Engineer: The target is a DUF2116 family Zn-ribbon domain-containing protein from Sphingobacteriaceae: MERFCLDCNLPLKGRADQKFCSQHCRNNYNNDHKDPQQDPVKAINKILRKNREILKKLNPDGKTKISKQHLLATGFRFDYFTHLYQNKKGNTYHFCYEYGYLSLENEEYLLVTEYKGLMISL

The starting binder is a 125-residue nanobody: QVQLQESGGGLVQAGGSLRLSCAASGHTYSIAGVGWFRQAPGKEREFVGAIRLRDGSTSYADSVKDRFTISRDNAKNTVYLEMNNLKPEDTAVYYCAAAVFDFALLTGEDDYEYWGQGTQVTVSS

The two are predicted to dock like this:
């Protein structure tokens, strides 16, 4: 029986009664079931954080190619990102914090990781 | 908006040593890795080695492994390529390159956004 995290929708490993892959996911799920229309900043931040966690789990080595359909199946929201990066060749990367993605020609995405964003804030 | 400047090239006898420098300027906080490539006359540019700036881990092409060492001086924003036991086959223009993204392996030319102008290394027999 395949089980999925109620928050991030990634596969679960472990006990049969486990509903979340982490305490972060459990807390985020509980916050999502409050009325989000009263605080749109919180609602958008939850989407961005969920996107970030999806990209992080899919890209442990910093460079991963993935199909659009697989990324959509995780519940990823392409319309929510924190910033863009355009390289010299004109390729535009979208980022959810330090984790990014680039659309490729064959309905695929290249997942990347930015180093500077976290180190600059120290 | 990162500029790279190689230095330290020149003429050396076989068996000798050279240290190349790659000085970075501009938005250097945006660099996640530095690689070295070389191009001999009439040949395609080839990977020599790289350093991942997050953890300092290094990788090398098989042809230079155990003879070449990459190191860094963060205070000077400089990466070095120390080349020992040089052979005539090492004769080439050497380029340093900077990657923006933090890849676990940095062996492909397409991994690098910024490139230096190159420095000539000539190894005489």
């Amino acid at each position: 029986m395949e089980r999925f995290c109620l928050d991030c929708n990634l596969p679960l490993k472990g006990r049969a009664d486990q509903k979340f892959c982490s305490q972060h996911c459990r807390n985020n799920y509980n916050n999502d079931h409050k009325d989000p229309q009263q605080d749109p900043v919180k609602a958008i931040n939850k989407i961005l954080r969920k996107n970030r966690e999806i990209l992080k789990k899919l890209n442990p080595d910093g460079k991963t190619k993935i199909s659009k359909q697989h990324l959509l199946a995780t519940g990823f929201r392409f319309d929510y990102f924190t910033h863009l990066y355009q390289n010299k060749k004109g390729n535009t990367y979208h980022f959810c914090y330090e984790y990014g993605y680039l659309s490729l020609e064959n309905e695929e995405y290249l997942l990347v990781t930015e180093y500077k964003g976290l180190m600059i804030s120290l | 908006q990162v500029q790279l400047q190689e230095s330290g090239g020149g003429l050396v006898q076989a068996g000798g040593s050279l240290r190349l420098s790659c000085a970075a300027s501009g938005h250097t906080y945006s660099i996640a890795g530095v690689g070295w490539f070389r191009q001999a006359p009439g040949k395609e540019r080839e990977f020599v080695g790289a350093i991942r700036l997050r953890d300092g881990s290094t990788s090398y092409a098989d042809s230079v492994k155990d003879r070449f060492t990459i190191s860094r001086d963060n205070a000077k924003n400089t990466v070095y390529l120390e080349m020992n036991n040089l052979k005539p086959e090492d004769t080439a223009v050497y380029y340093c390159a900077a990657a923006v993204f933090d890849f676990a392996l940095l062996t492909g030319e397409d991994d690098y956004e910024y490139w230096g102008q190159g420095t000539q290394v000539t190894v005489s027999s």

Where do they meet?

Analyst: The structures and binding outcomes here are all computer predictions, with nothing measured. Numbering is sequential along each chain, not by an antibody scheme.

The nanobody's CDR3 loop lies across strands and loops of the target. Binder F101 sits against target Y85, Y93, F95 and V112, while binder D102 and A104 form backbone hydrogen bonds with target T113 and D61, respectively. Binder D110 and D111 form salt bridges with target K89 and K63. From CDR1 and CDR2, binder A32 and R54 reach target Y115.

Engineer: Would F103->I, in CDR3, be a gain or a loss for predicted binding?

Analyst: A predicted gain, and it is carried forward. Phenylalanine touches target G62, K63 and V112, whereas isoleucine keeps only K63. The smaller hydrophobic side chain may fit better along the lysine's hydrocarbon stem, though the contacts alone don't explain the gain.

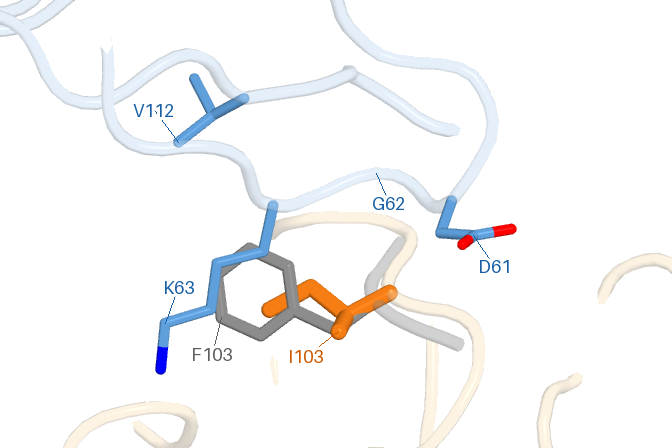
F103->I beside target D61, G62, K63 and V112, with the old side chain gray, the new one orange and target residues blue. Each close-up shows one of several predicted models, with close polar atoms joined by dashes; the discussion ignores those that don't recur across predictions.

Engineer: If the binder also carried Y29->P in CDR1 and V100->A in CDR3, would modelled binding get stronger?

Analyst: No, it is predicted to weaken sharply. Binder position 29 trades a faint contact with target K116 for one with M119. Valine rests against target Y85, which the shorter alanine hardly reaches. Binder E113 also loses its hydrogen bond to Y85 and its hold on target K88. Neither change can be blamed alone.

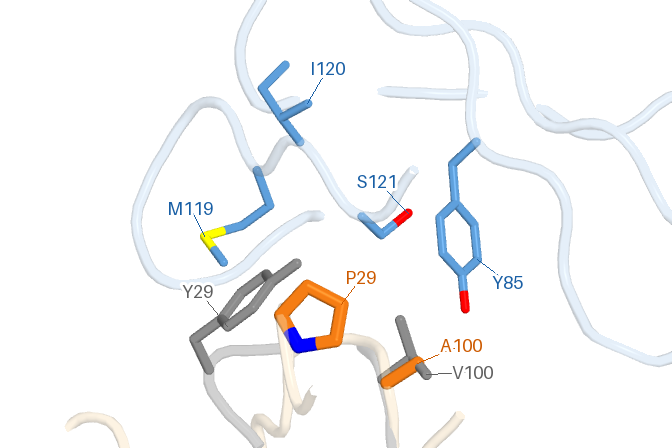
Y29->P and V100->A near target Y85, M119, I120 and S121, with the old binder overlaid on the new pose.

Engineer: Does Y29->E with E113->M, in CDR3, strengthen the predicted hold?

Analyst: No, computed binding gets far weaker, with no reliable pose. Binder Y29 only grazes target K116, but E113 lies against target N87 and K88 and hydrogen-bonds to Y85 and the K88 backbone. Methionine is a poor substitute for those bonds, which may contribute.

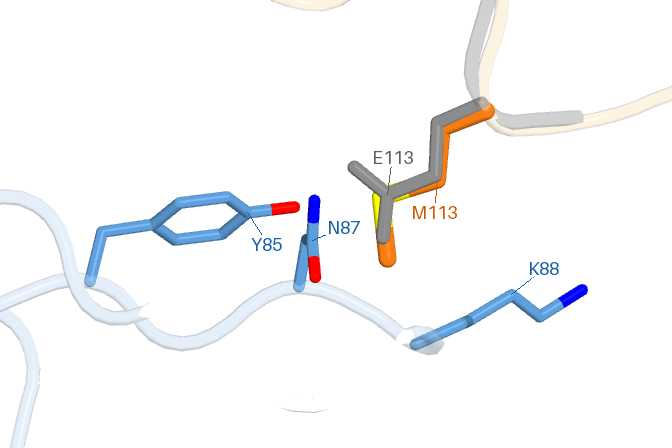
E113->M overlaid on the earlier pose, with target Y85, N87 and K88.

Engineer: What is the net effect of F101->P on the best design so far?

Analyst: A large predicted loss. The phenylalanine ring nestles among target Y85, Y93, F95, V112 and T113, and with proline the binder cannot be placed confidently. Proline removes the ring and constrains the backbone, and either could matter.

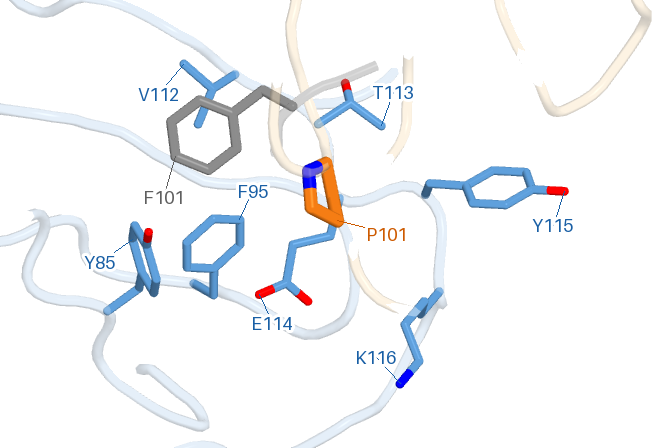
F101->P overlaid on the earlier pose, with target Y85, F95 and V112 through K116.

Engineer: Would Y29->G with L53->W, in CDR2, be a gain or a loss?

Analyst: A gain in predicted binding, and both are kept. Where tyrosine brushes target K116, glycine forms a backbone hydrogen bond with target G117, perhaps through its extra flexibility. Tryptophan turns leucine's marginal touch on target Y115 into real packing, as suits a broad aromatic ring. Their separate contributions are unknown.

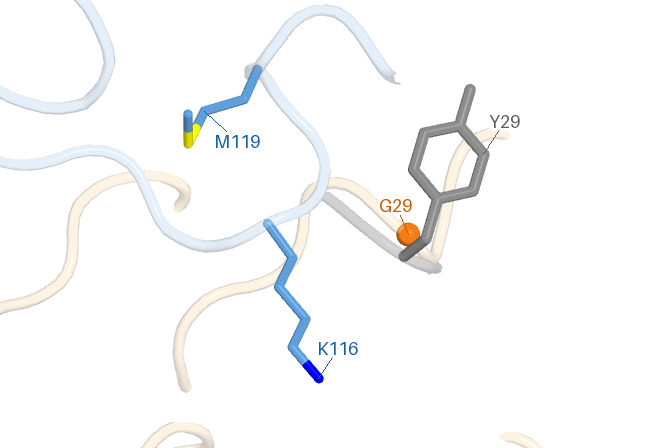
Y29->G with target K116 and M119.

Engineer: If the binder carried I31->Q in CDR1 and D102->N in CDR3, would predicted binding get stronger?

Analyst: No, it is expected to weaken greatly. Binder position 31 still just skims target Y115, and N102 keeps the backbone bond and packing with target T113 while adding Y115. Elsewhere, binder R54 leaves target Y115, binder V100 leaves target Y85, and binder E113 swaps its hydrogen bond from target K88 to N87. The cost may lie in those indirect shifts.

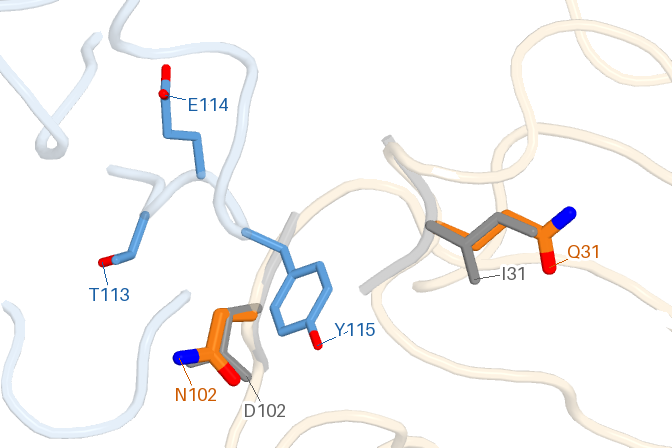
D102->N and I31->Q with target T113, E114 and Y115.

Engineer: Does E109->P, in CDR3, strengthen the modelled hold?

Analyst: No, predicted binding stays roughly where it is, and the change is not kept. Neither residue makes a lasting contact with the target.

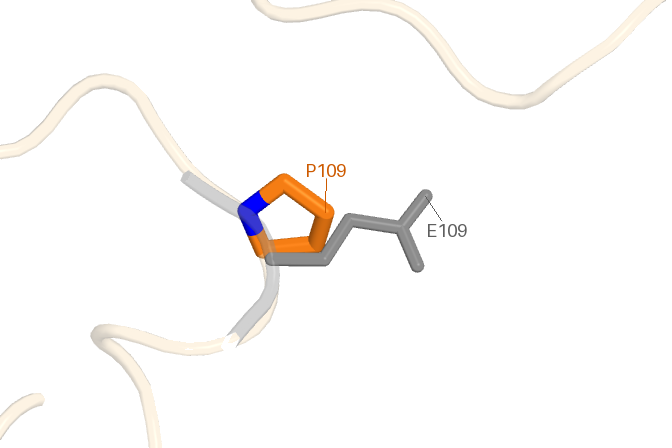
E109->P, with no target residue near enough to draw.

Engineer: What is the net effect of G29->N with F101->Q?

Analyst: A large net loss in computed binding, and the candidate has no dependable pose. Binder G29 supplies the bond to target G117, and F101 covers the patch around target Y85, Y93 and F95. Polar glutamine probably suits that aromatic surface poorly, though its effect isn't isolated.

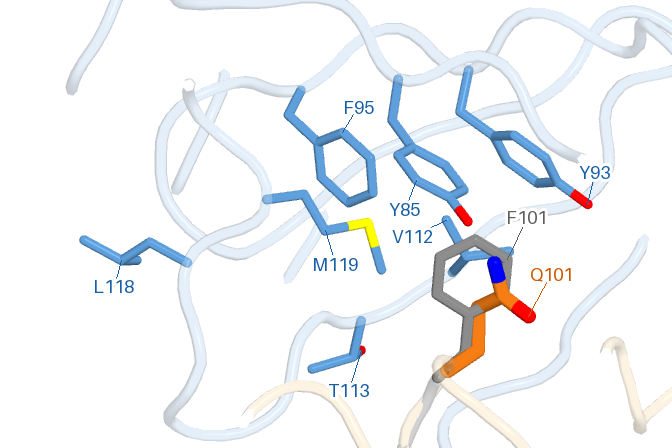
F101->Q with target Y85, Y93, F95, V112, T113, L118 and M119.

Engineer: Would A32->W, in CDR1, be a gain or a loss?

Analyst: A heavy predicted loss. Alanine sits against target Y115, while tryptophan leaves the binder's placement uncertain. There is probably no room for so large a side chain.

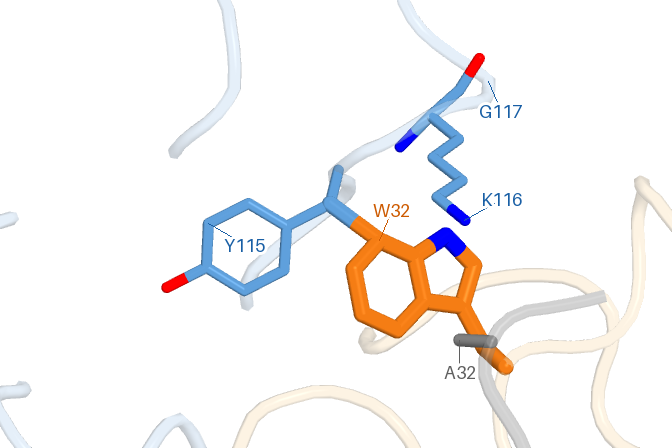
A32->W with target Y115, K116 and G117.

Engineer: If the binder carried I103->Y and E113->L, would computed binding get stronger?

Analyst: No, it is predicted to be much weaker, without a trustworthy pose. Tyrosine puts a bulky ring where isoleucine meets target K63. Leucine cannot make glutamate's side-chain hydrogen bond to the backbone of target K88. Either could be responsible.

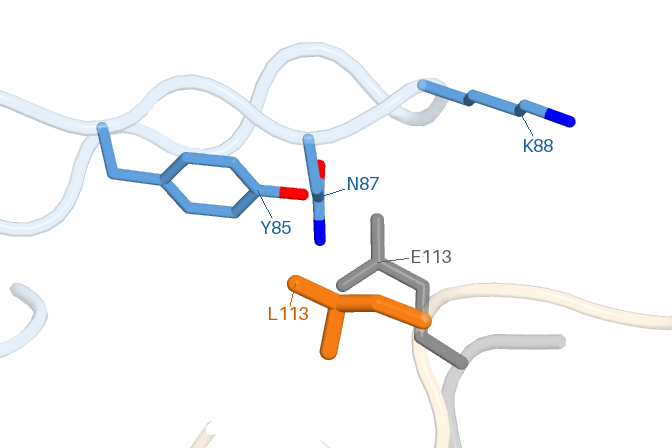
E113->L with target Y85, N87 and K88.

Engineer: Does R54->K with D111->F strengthen the predicted hold?

Analyst: No, modelled binding falls steeply, and no clear pose emerges. Binder R54 leans on target Y115, and binder D111 pairs with target K63. Lysine keeps arginine's charge but lacks its flat end group, while phenylalanine cannot form a salt bridge, so both may cost something.

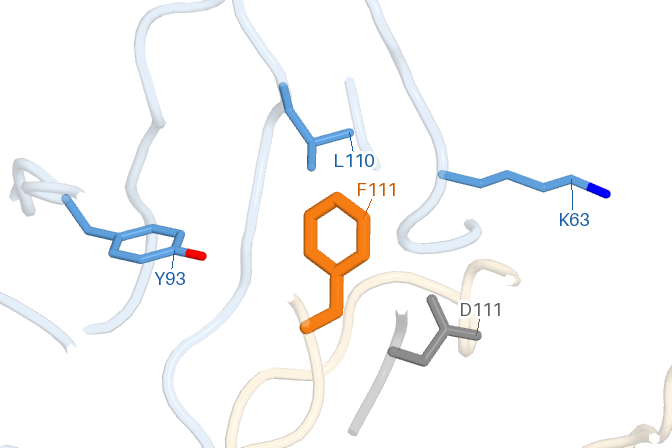
D111->F with target K63, Y93 and L110.

Engineer: What is the net effect of F101->T with Y114->K, both in CDR3?

Analyst: A large predicted loss, with the binder's position unresolved. Threonine is too small to cover the target's aromatic patch as phenylalanine does. Binder Y114 rests on target K88, where a lysine could bring like charges together.

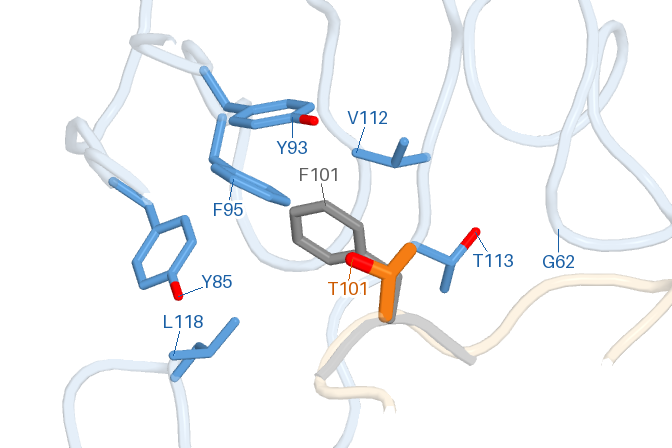
F101->T overlaid on the earlier pose, with target residues including Y85, Y93, F95 and V112.

Engineer: Would I103->E be a gain or a loss?

Analyst: A large loss in predicted binding. Both side chains lie against target K63, so the contacts don't explain it. Glutamate gains no salt bridge despite the lysine, and its charge may be unwelcome so near target D61.

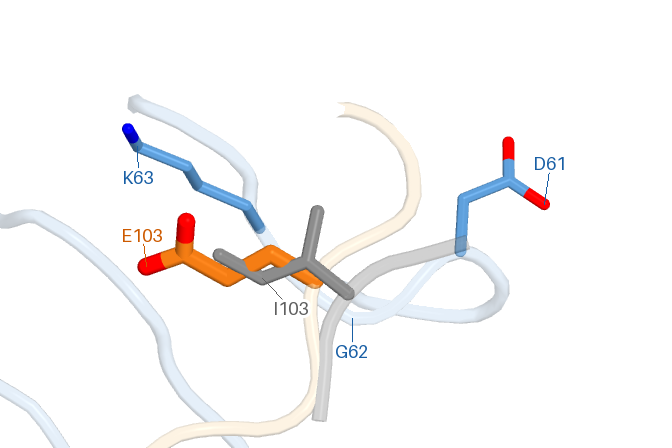
I103->E with target D61, G62 and K63.

Engineer: If the binder carried S30->R and V34->M, both in CDR1, would modelled binding get stronger?

Analyst: Yes, it is predicted to strengthen, making this the best design so far. Serine only brushes target G117 and L118, whereas arginine reaches target Y85 and I120 and forms a salt bridge with target E114. Binder position 34 has no stable target contact either way, and binder A32 loses its packing on target Y115. Arginine offers the visible explanation, but the changes aren't tested separately.

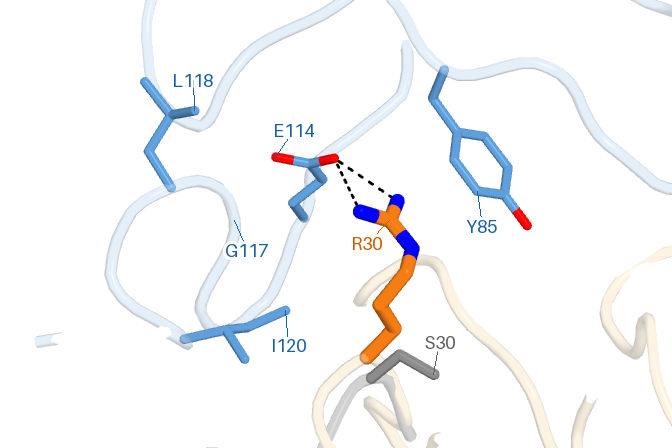
S30->R with target Y85, E114, G117, L118 and I120.

Engineer: Does G29->P with I103->P strengthen the predicted hold?

Analyst: No, computed binding gets far weaker, with no credible pose. By now binder G29 only grazes target K116 and I120, while I103 still meets target K63. Proline could distort either loop, notably between the backbone bonds made by binder D102 and A104.

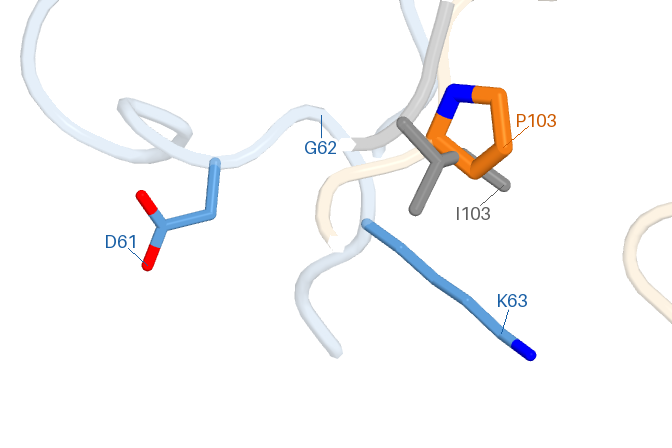
I103->P overlaid on the earlier pose, with target D61, G62 and K63.

Engineer: What is the net effect of R54->I?

Analyst: A net loss in predicted binding. Isoleucine still contacts target Y115, and binder A32 regains that contact, but binder R30 loses target I120. Arginine's long, flat-tipped side chain may hold the loops in a better arrangement.

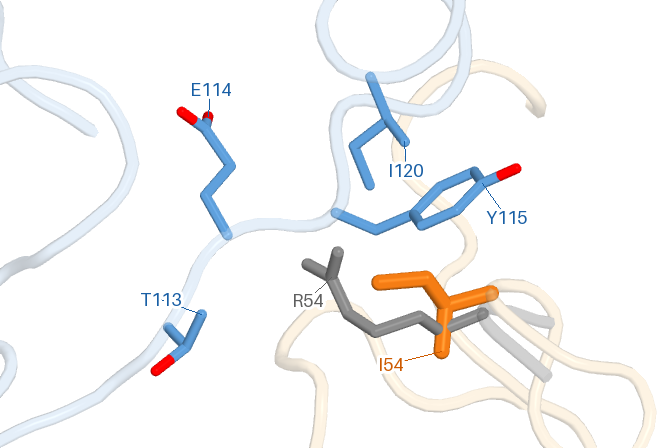
R54->I with target T113, E114, Y115 and I120.

Engineer: Would E109->P be a gain or a loss on the best design so far?

Analyst: Neither, by the prediction, so glutamate stays. As before, neither residue engages the target steadily.

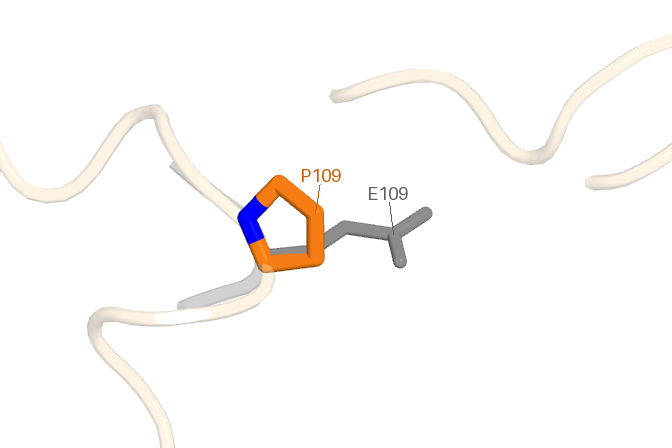
E109->P, with no target residue within drawing range.

Engineer: If the binder carried G29->S and R54->I, would predicted binding get stronger?

Analyst: No, it is expected to weaken instead. Binder position 29 shifts its faint contacts from target K116 and I120 to Y115 and L118. The rest mirrors R54->I alone: binder I54 and A32 touch target Y115, and binder R30 loses target I120. Serine does not rescue that change.

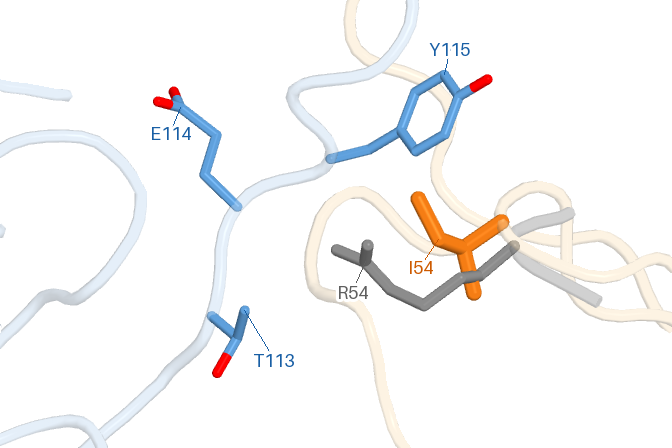
R54->I with target T113, E114 and Y115.

Engineer: Which design is best overall?

Analyst: The one carrying Y29->G, S30->R, V34->M, L53->W and F103->I: QVQLQESGGGLVQAGGSLRLSCAASGHTGRIAGMGWFRQAPGKEREFVGAIRWRDGSTSYADSVKDRFTISRDNAKNTVYLEMNNLKPEDTAVYYCAAAVFDIALLTGEDDYEYWGQGTQVTVSS

Its predicted binding is far better than the starting design's, and its interface is modelled with moderate confidence.

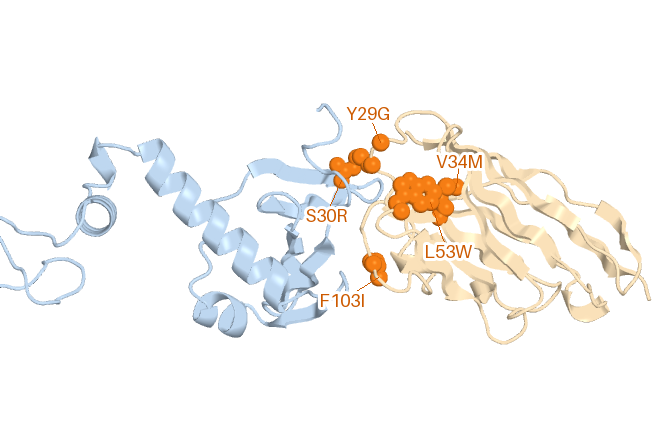
The whole final complex, with the target pale blue, the binder pale orange and side chains that differ from the start as orange spheres.

Engineer: What does this target want from a binder?

Analyst: The predictions favor phenylalanine at binder position 101, against target Y85, Y93, F95 and V112, with binder V100 alongside. They favor a compact hydrophobic isoleucine at 103, between backbone bonds to target T113 and D61. Around that core, the best design keeps acidic D111 for target K63, acidic E113 for hydrogen bonds to target Y85 and K88, and aromatic Y114 against that same lysine.

In the binder's other loops, they favor tryptophan at 53 and arginine at 54 against target Y115, arginine at 30 toward target E114, and small residues at 29 and 32. The support for 29, 30, 53, 100, 111, 113 and 114 comes only from paired changes, so it is less certain.

Single changes argue against proline at binder 101, glutamate at 103, tryptophan at 32 and isoleucine at 54. Every candidate that replaces binder F101 or E113 is predicted to bind far worse.